Designing a minibinder against an ASCH domain-containing protein

The chemical problem at this site was to satisfy several kinds of surface at once. The target, an ASCH domain-containing protein from a Clostridiales bacterium, presented a strand with backbone groups available for hydrogen bonding, surrounded by leucines, aromatic rings and charged side chains. A binder had to cover the greasy parts while giving partners to any polar groups it shielded from water.

The target sequence was: MVHEMKLNDRAMDNISIGVKKFELRLFDEKRAKIKLNDYIIFKSLSESSRTLKVKVLGLLHYNSFEDLFNDVDYNLCGPADSLNAKLERLHNIYPINEELKYGILAIRIEPI

The starting binder, 81 residues long, was: MVEEIDINLEDIKYLRLIEEGGGYALSYTTRNNDEYVFFLAQGGDAEEAYAIFRAIIAAARAGARRRRFRFELYIERRRRR

Here is the predicted structure of the unmutated complex.
Amino acid sequence: MVHEMKLNDRAMDNISIGVKKFELRLFDEKRAKIKLNDYIIFKSLSESSRTLKVKVLGLLHYNSFEDLFNDVDYNLCGPADSLNAKLERLHNIYPINEELKYGILAIRIEPI
Amino acid sequence: MVEEIDINLEDIKYLRLIEEGGGYALSYTTRNNDEYVFFLAQGGDAEEAYAIFRAIIAAARAGARRRRFRFELYIERRRRR
């Protein structure tokens, strides 16, 4: 199965060069449909014709981003200056109440 | 081979489903850092592995404390270091 998602260019670059191994999302209804060996097509937020296709190699579920980063190196989810900086950005994107409601899915991906 | 495993859902800190060695590894880590690994499918069905993964999450979020799961394939269990 193929899923479509939007992603910023820096994250797409980091996936392409192999430094970003995990994509992080809330485990919402749309993400609950993603299975191992599915494909994701990321579309650039700034340039809709730019795409990146990846294979889903793993599905990791956590109750919070803090639990996730106790298990996974936060730099493999996109580089950041510090753990606290990473958490702050994620909480600005994903409100804490939604994090608690849905939980976190870390999707282990690899470009094709 | 079918095996039934009781899982203490209240105790799960991390749950992972990863493609590994031609099959699927379902693993979880407890709040005491014990790790349990189930190798679900040496050549098995990705749909079944995913269904178990989803069922664990759904049961845990619904407040179930323990749930018995049926695994069709090879299972490996590890203890905490």

All the structures and outcomes that follow came from a structural model, so they are plausible predictions that no experiment has checked.

At the start, the binder's second strand paired with the target's backbone at Leu57, Leu59 and His61. The binder's first helix lay alongside, reaching from the target's Lys35 past Phe27 to Tyr102. Each candidate was built on the best design so far, the current lead, and compared with it. All changes were in the binder.

1. The first candidate, p.Tyr24Phe, was expected to leave affinity about the same. Tyr24, on the binder's third strand, had rested against the target's Leu36 and hydrogen-bonded to Asn37. Phenylalanine kept the leucine contact but lacked the hydroxyl for that bond, which suggested that the bond contributed little. The starting design remained the current lead.

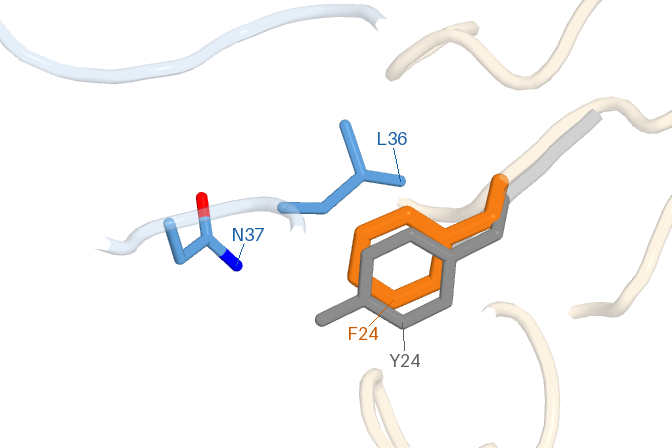
The p.Tyr24Phe change beside the target's Leu36 and Asn37, with the old side chain gray, the new one orange and target residues blue. Throughout, dashed lines are the polar contacts of just the one model drawn; the text follows the consensus of the predictions, so the two can differ.

2. The loop change p.Arg31Ala was expected to reduce affinity. The arginine had only grazed the target's Asn63, yet with alanine the binder could no longer be placed reliably on the target. So faint a contact did not explain the result, and the change was dropped.

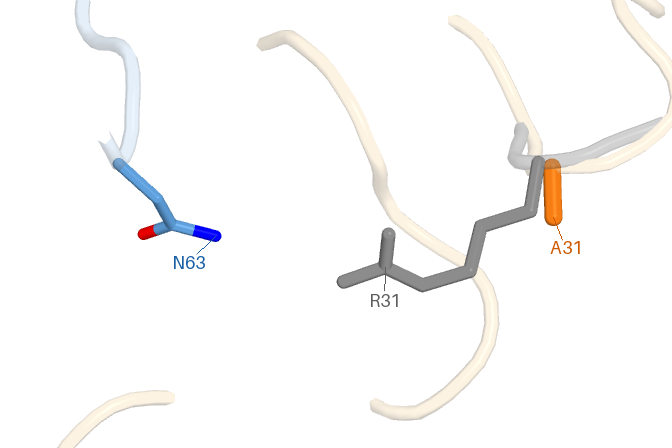
The p.Arg31Ala change near the target's Asn63.

3. With p.Arg16His, on the pairing strand, affinity was expected to be enhanced. Arginine had lain against the target's Leu60 and formed a salt bridge with Asp71. Histidine kept the leucine contact and hydrogen-bonded to both Tyr62 and Asp71. A compact ring that could donate and accept hydrogen bonds may have suited this spot better than a long, flexible cation. This candidate became the current lead.

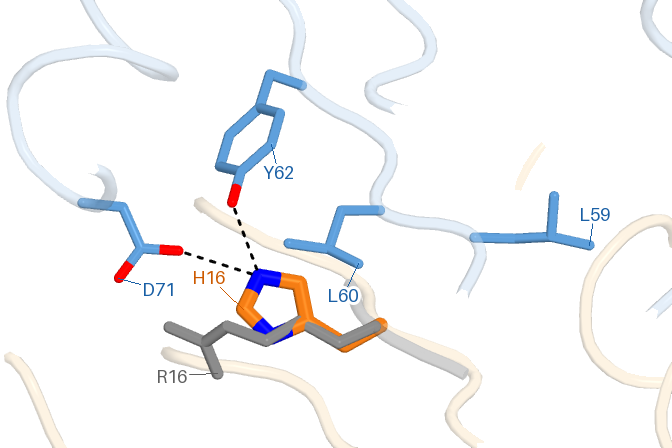
The p.Arg16His change among the target's Leu59, Leu60, Tyr62 and Asp71.

4. Two helix changes, p.Tyr50Gln and p.Arg61Lys, were together expected to enhance affinity. Tyr50 had bonded to the target's Ala32 backbone and spread over Ile34, Lys35 and Leu59; the slimmer glutamine bonded to the Ile34 backbone and leaned on Lys35. At binder position 61, arginine's bonds to the target's Leu100 and Lys101 backbone gave way to a lysine bond to the Tyr102 backbone. Neither change could be credited alone, and both were carried forward.

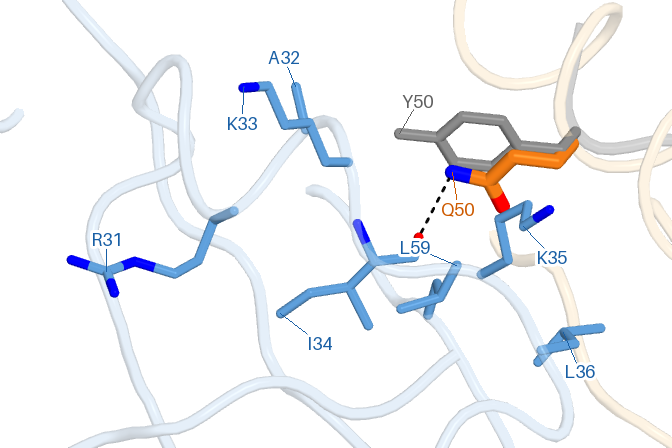
The p.Tyr50Gln change beside the target's Ala32, Ile34, Lys35, Leu36 and Leu59.

5. A large reduction in affinity was expected from p.Lys13Tyr. The lysine, at the start of the pairing strand, had merely brushed the target's Asn63, but the tyrosine version had no dependable binding position. A bulky ring might have been hard to accommodate there, though the contacts did not show why. The current lead stood.

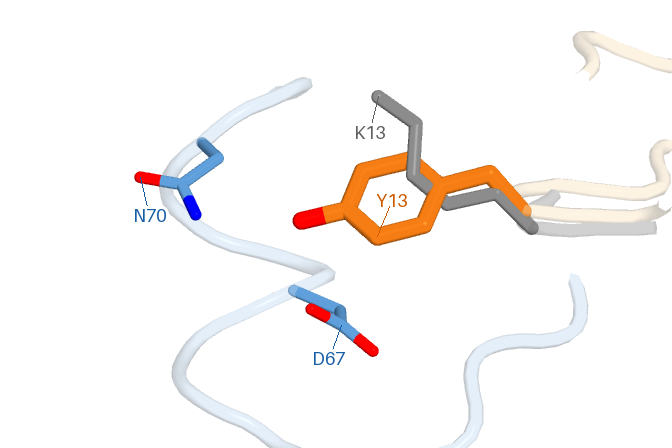
The p.Lys13Tyr variant laid onto the earlier design's pose, with the target's Asp67 and Asn70.

6. The next candidate combined p.Ile12Leu and p.Gly43Asp and was expected to reduce affinity. Ile12 had skimmed the target's Asn63, and neither new loop residue touched the target consistently. Elsewhere some contacts appeared, but the binder's Glu47 lost its salt bridge to the target's Lys35, and its Lys61 lost the bond to Tyr102. The effect seemed indirect, and neither change was kept.

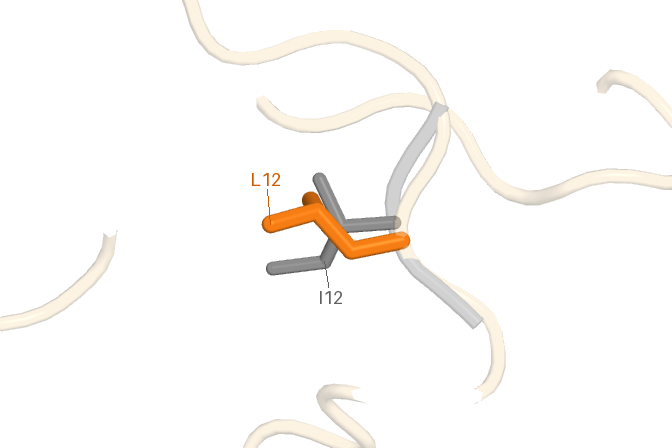
The p.Ile12Leu change, with no target residue close enough to be drawn.

7. In the helix, p.Ile57Thr was expected to reduce affinity. Threonine still met the target's Phe27 and His61, as isoleucine had, but offered those rings less hydrocarbon and a polar hydroxyl. The binder's Phe53 also lost touch with Phe27, and its Lys61 with the Tyr102 backbone. A looser nonpolar cluster was a likely reason, and Ile57 stayed.

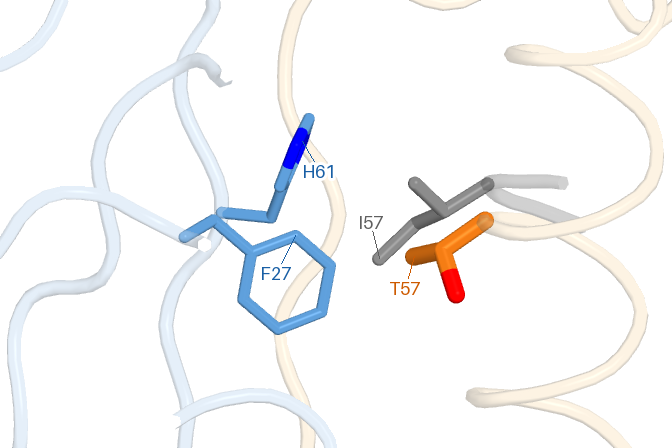
The p.Ile57Thr change against the target's Phe27 and His61.

8. Enhanced affinity was expected from p.Glu19Asn, at the far end of the pairing strand. Asparagine preserved the glutamate's backbone bond to the target's Leu57 and added a hydrogen bond to Asn37. The shorter, neutral amide apparently matched that neighbor better than a carboxylate did. The candidate took over as the current lead.

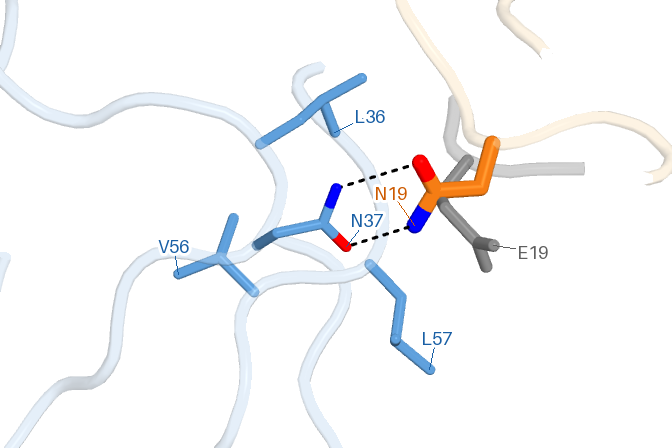
The p.Glu19Asn change near the target's Leu36, Asn37, Val56 and Leu57.

9. Pairing p.Ile18Val with p.Arg31His was expected to make no real difference to affinity. Valine, like isoleucine, made only glancing contact with the target's Leu36, Leu57, Gly58 and Leu60. Neither residue at binder position 31 engaged the target persistently, so the arginine was evidently replaceable here despite the earlier result with alanine. The current lead was retained.

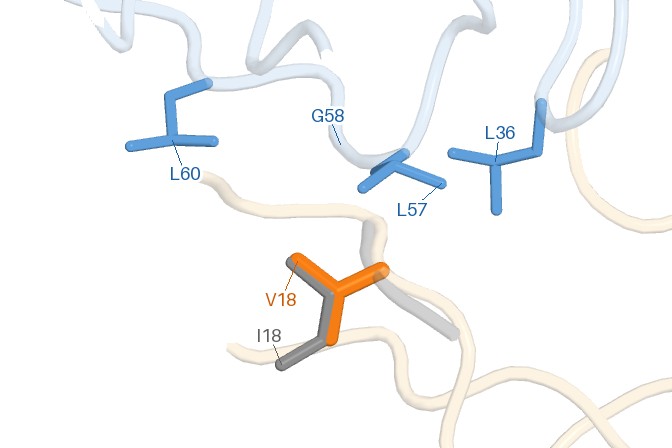
The p.Ile18Val change near the target's Leu36, Leu57, Gly58 and Leu60.

10. The changes p.Leu17Val and p.Glu48Pro were jointly expected to enhance affinity. Valine kept leucine's contact with the target's Leu36 and its backbone bond to Leu59, and also nestled against Leu59. The binder's Ala46 and Gln50 now reached Leu36, and its Asn19 met Leu57. Position 48 stayed clear of the target. Valine suits strands and proline can suit a helix's first turn, so either might have settled the binder into place. Both entered the current lead.

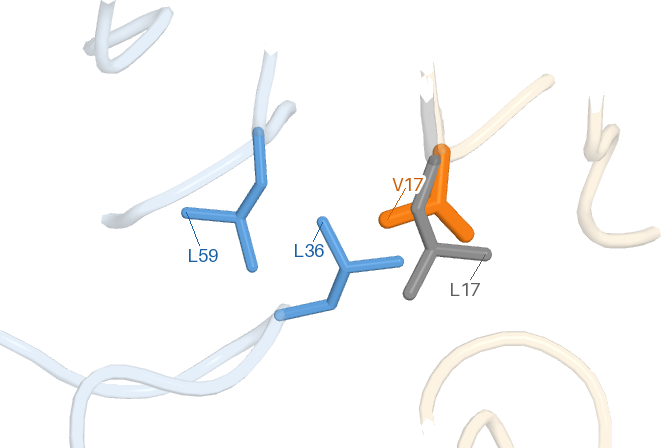
The p.Leu17Val change beside the target's Leu36 and Leu59.

11. Affinity was expected to be reduced by p.Ile57Phe. The ring met the same target residues as isoleucine, Phe27 and His61, but the binder's Phe53 lost contact with His61 and its His16 lost the bond to Asp71, despite small gains along the strand. Together with the threonine result, this suggested a site that needed a nonpolar side chain of moderate size. Isoleucine was kept.

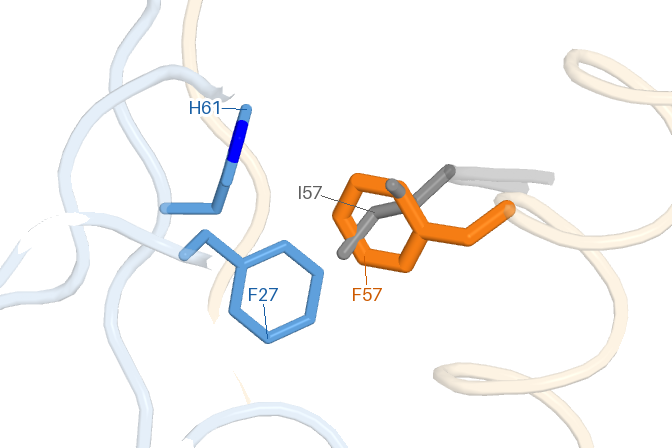
The p.Ile57Phe change against the target's Phe27 and His61.

12. A candidate carrying p.Ile18Phe and p.Phe53Gln was expected to reduce affinity sharply. The larger residue at binder position 18 still only brushed the target. In the helix, Phe53 had covered the target's Leu59 and His61, and glutamine traded that cover for a hydrogen bond to the Leu59 backbone. Losing nonpolar burial was a plausible cause, although the two changes were not separated. Both were discarded.

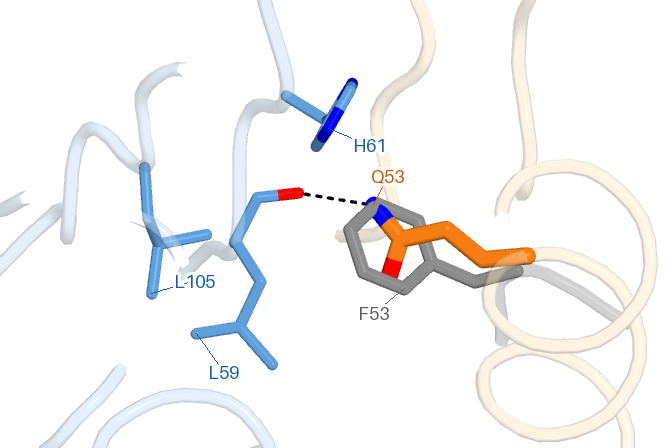
The p.Phe53Gln change near the target's Leu59, His61 and Leu105.

13. Combining p.Lys13Tyr with p.Phe53Leu was expected to reduce affinity greatly. The binder's Lys13 had lightly touched the target's His61, Tyr62 and Asn63, while its Phe53 sat on Leu59 and His61. Afterward the model found no trustworthy placement. Tyr13 alone had done the same to an earlier design, so little could be learned about Leu53. The current lead held.

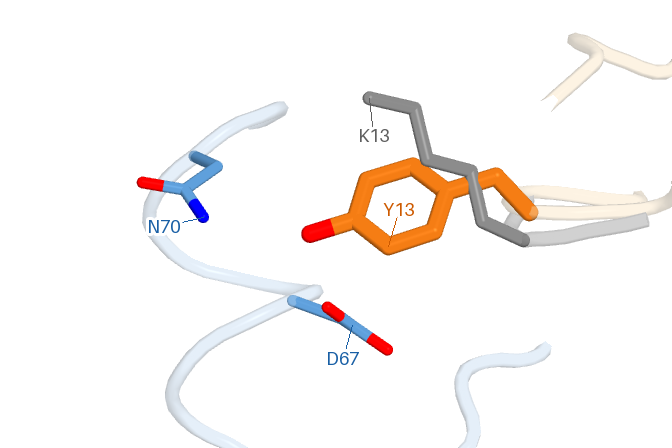
The variant carrying p.Lys13Tyr laid onto the earlier design's pose, with the target's Asp67 and Asn70.

14. For p.Arg31Gln with p.Phe53Tyr, the expectation was reduced affinity. Binder position 31 again made no lasting contact. Tyrosine at 53 stayed on the target's Leu59 but lost His61, perhaps because its hydroxyl shifted the ring. The binder's Arg54 moved from near the like-charged Lys35 to bond with the target's Ala32 backbone, apparently without compensating. The pair was set aside.

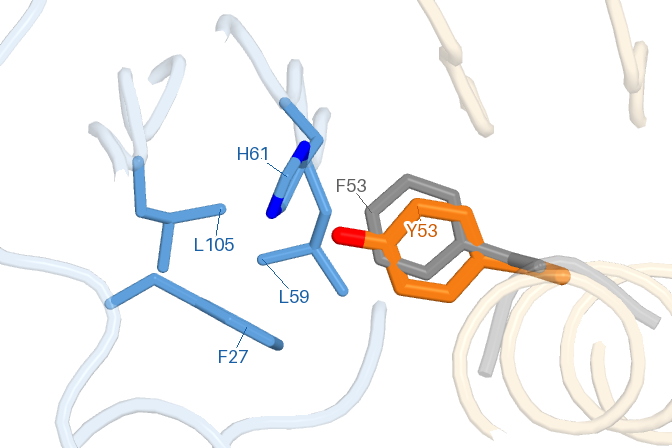
The p.Phe53Tyr change among the target's Phe27, Leu59, His61 and Leu105.

15. On the pairing strand, p.Tyr14Lys was expected to reduce affinity substantially. Tyrosine had lain across the target's Tyr62, Asp67 and Asp71. Lysine kept Tyr62 and formed a salt bridge with Asp71, but it lost Asp67, and the binder's His16 lost its own bond to Asp71. Even beside acidic residues, a broad ring seemed worth more than a complementary charge. Tyr14 remained.

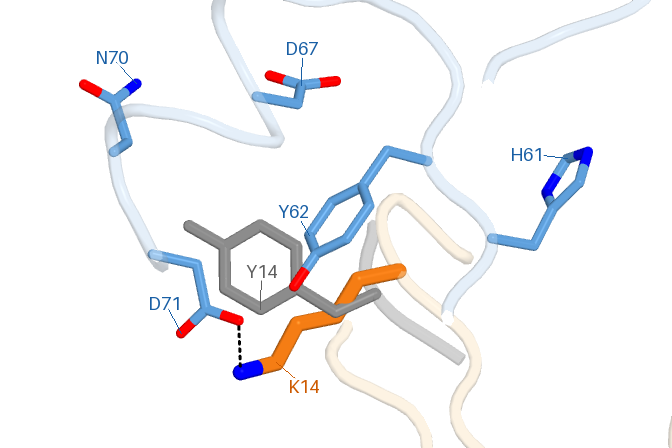
The p.Tyr14Lys change among the target's His61, Tyr62, Asp67, Asn70 and Asp71.

16. Next came p.Phe53Tyr with p.Arg61Lys reversed, written p.Lys61Arg, a combination expected to reduce affinity. Tyrosine again kept the target's Leu59 and lost His61. Arginine settled against the target's Phe27, which lysine had only skimmed, while the binder's Glu47 lost its salt bridge to Lys35. The recurring loss at His61 pointed toward the tyrosine without isolating it. The current lead was unchanged.

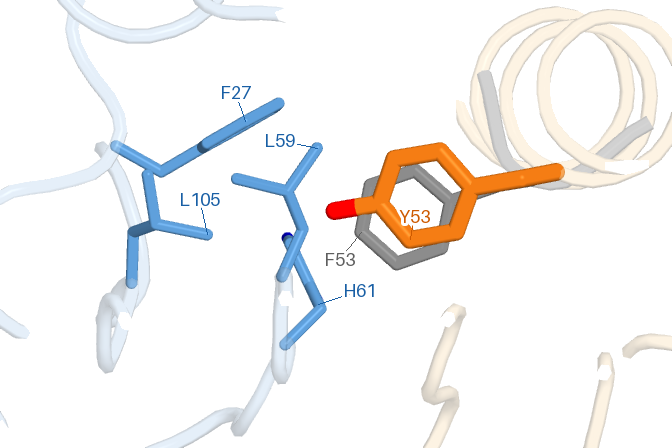
The p.Phe53Tyr change in this candidate, with the target's Phe27, Leu59, His61 and Leu105.

17. Together, p.Ile18Ala and p.Ala60His were expected to enhance affinity. Like isoleucine, alanine lightly touched the target's Leu36, Leu57 and Gly58, and it also came near Arg108. Helix position 60 had no stable contact before or after. The binder's Tyr14 regained contact with the target's Asn70, while its Asn19 no longer leaned on Leu57. These small shifts did not clearly explain the gain or assign it to either change. This became the current lead.

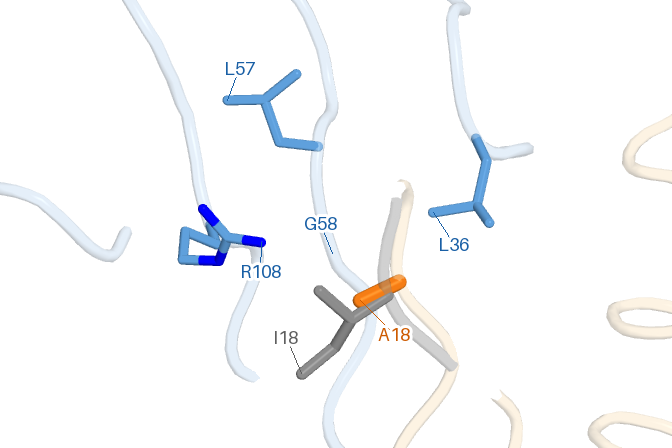
The p.Ile18Ala change near the target's Leu36, Leu57, Gly58 and Arg108.

18. A steep reduction in affinity was expected with p.Asp6Leu and p.Ile12Leu. Position 6, on the binder's first strand, stayed away from the target, and position 12 lost its faint contact with Asn63. The binder's Tyr14 and Gln50 slipped off the target's Asn70 and Leu36, respectively. Both candidates containing Leu12 had fared poorly, hinting at an effect on loop shape, but it was never tried alone. Neither change was adopted.

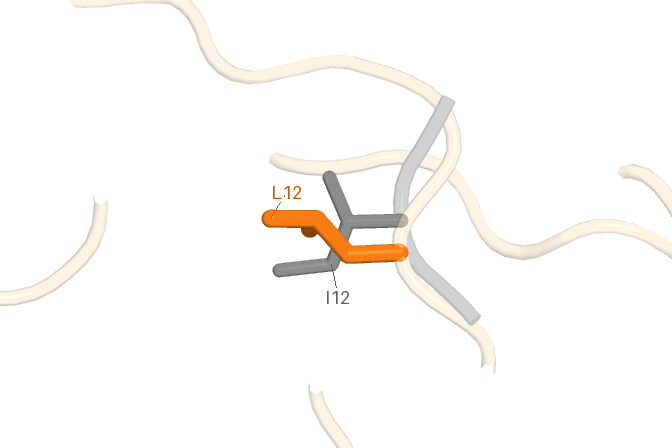
The p.Ile12Leu change in this candidate, with no target residue near enough to be drawn.

19. The pair p.Tyr14Ser and p.Glu76Phe was expected to reduce affinity markedly. Tyrosine had spanned the target's Tyr62, Asp67, Asn70 and Asp71, whereas serine reached only Tyr62, and the binder's His16 again lost its bond to Asp71. Position 76, on the binder's sixth strand, lay outside the interface. The resemblance to the lysine result suggested that removing the ring mattered, though Phe76 could have contributed. The current lead stayed.

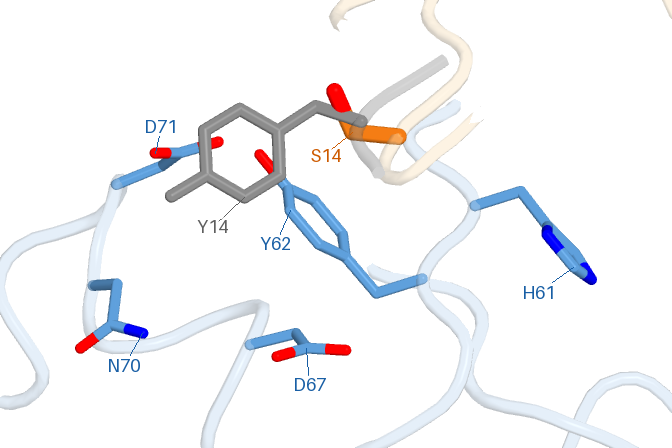
The p.Tyr14Ser change among the target's His61, Tyr62, Asp67, Asn70 and Asp71.

The best design overall was candidate 17, which carried p.Arg16His, p.Leu17Val, p.Ile18Ala, p.Glu19Asn, p.Glu48Pro, p.Tyr50Gln, p.Ala60His and p.Arg61Lys. Its interface was modelled with confidence, and its affinity was expected to be far higher than that of the starting design.

Its sequence was: MVEEIDINLEDIKYLHVANEGGGYALSYTTRNNDEYVFFLAQGGDAEPAQAIFRAIIAAHKAGARRRRFRFELYIERRRRR

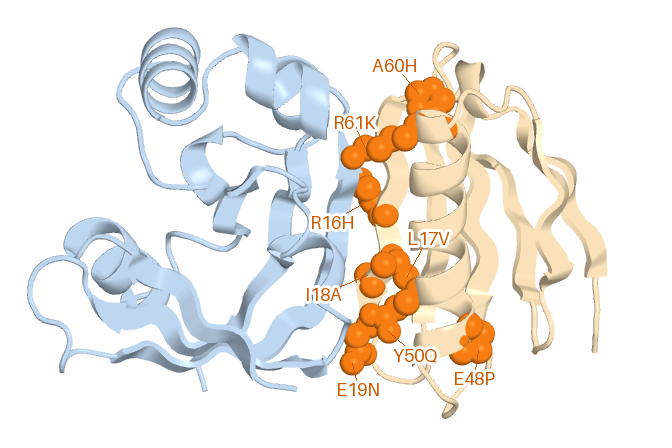
The final complex, with the target pale blue, the binder pale orange and the side chains that differ from the start as orange spheres.

For this target, the predictions favored a binder strand paired through positions 15, 17 and 19 with the target's His61, Leu59 and Leu57. On that strand they favored tyrosine at 14 over the target's Tyr62 and nearby aspartates, histidine at 16 bonding to Tyr62 and Asp71, and asparagine at 19 bonding to Asn37. Valine at 17 and alanine at 18 also fitted, though each arrived with another change.

On the binder's helix, the predictions favored phenylalanine at 53 and isoleucine at 57 to cover the target's Leu59, His61 and Phe27. Around them, the binder's Glu47 paired with the target's Lys35, and its Gln50 and Lys61 bonded to target backbone. The predictions argued against tyrosine at 13, loss of the ring at 14, and a polar or oversized residue at 57. Less certainly, they disfavored replacing Phe53, alanine at 31 and leucine at 12. A new salt bridge or hydrogen bond did not appear to repay the loss of a well-fitted aromatic surface.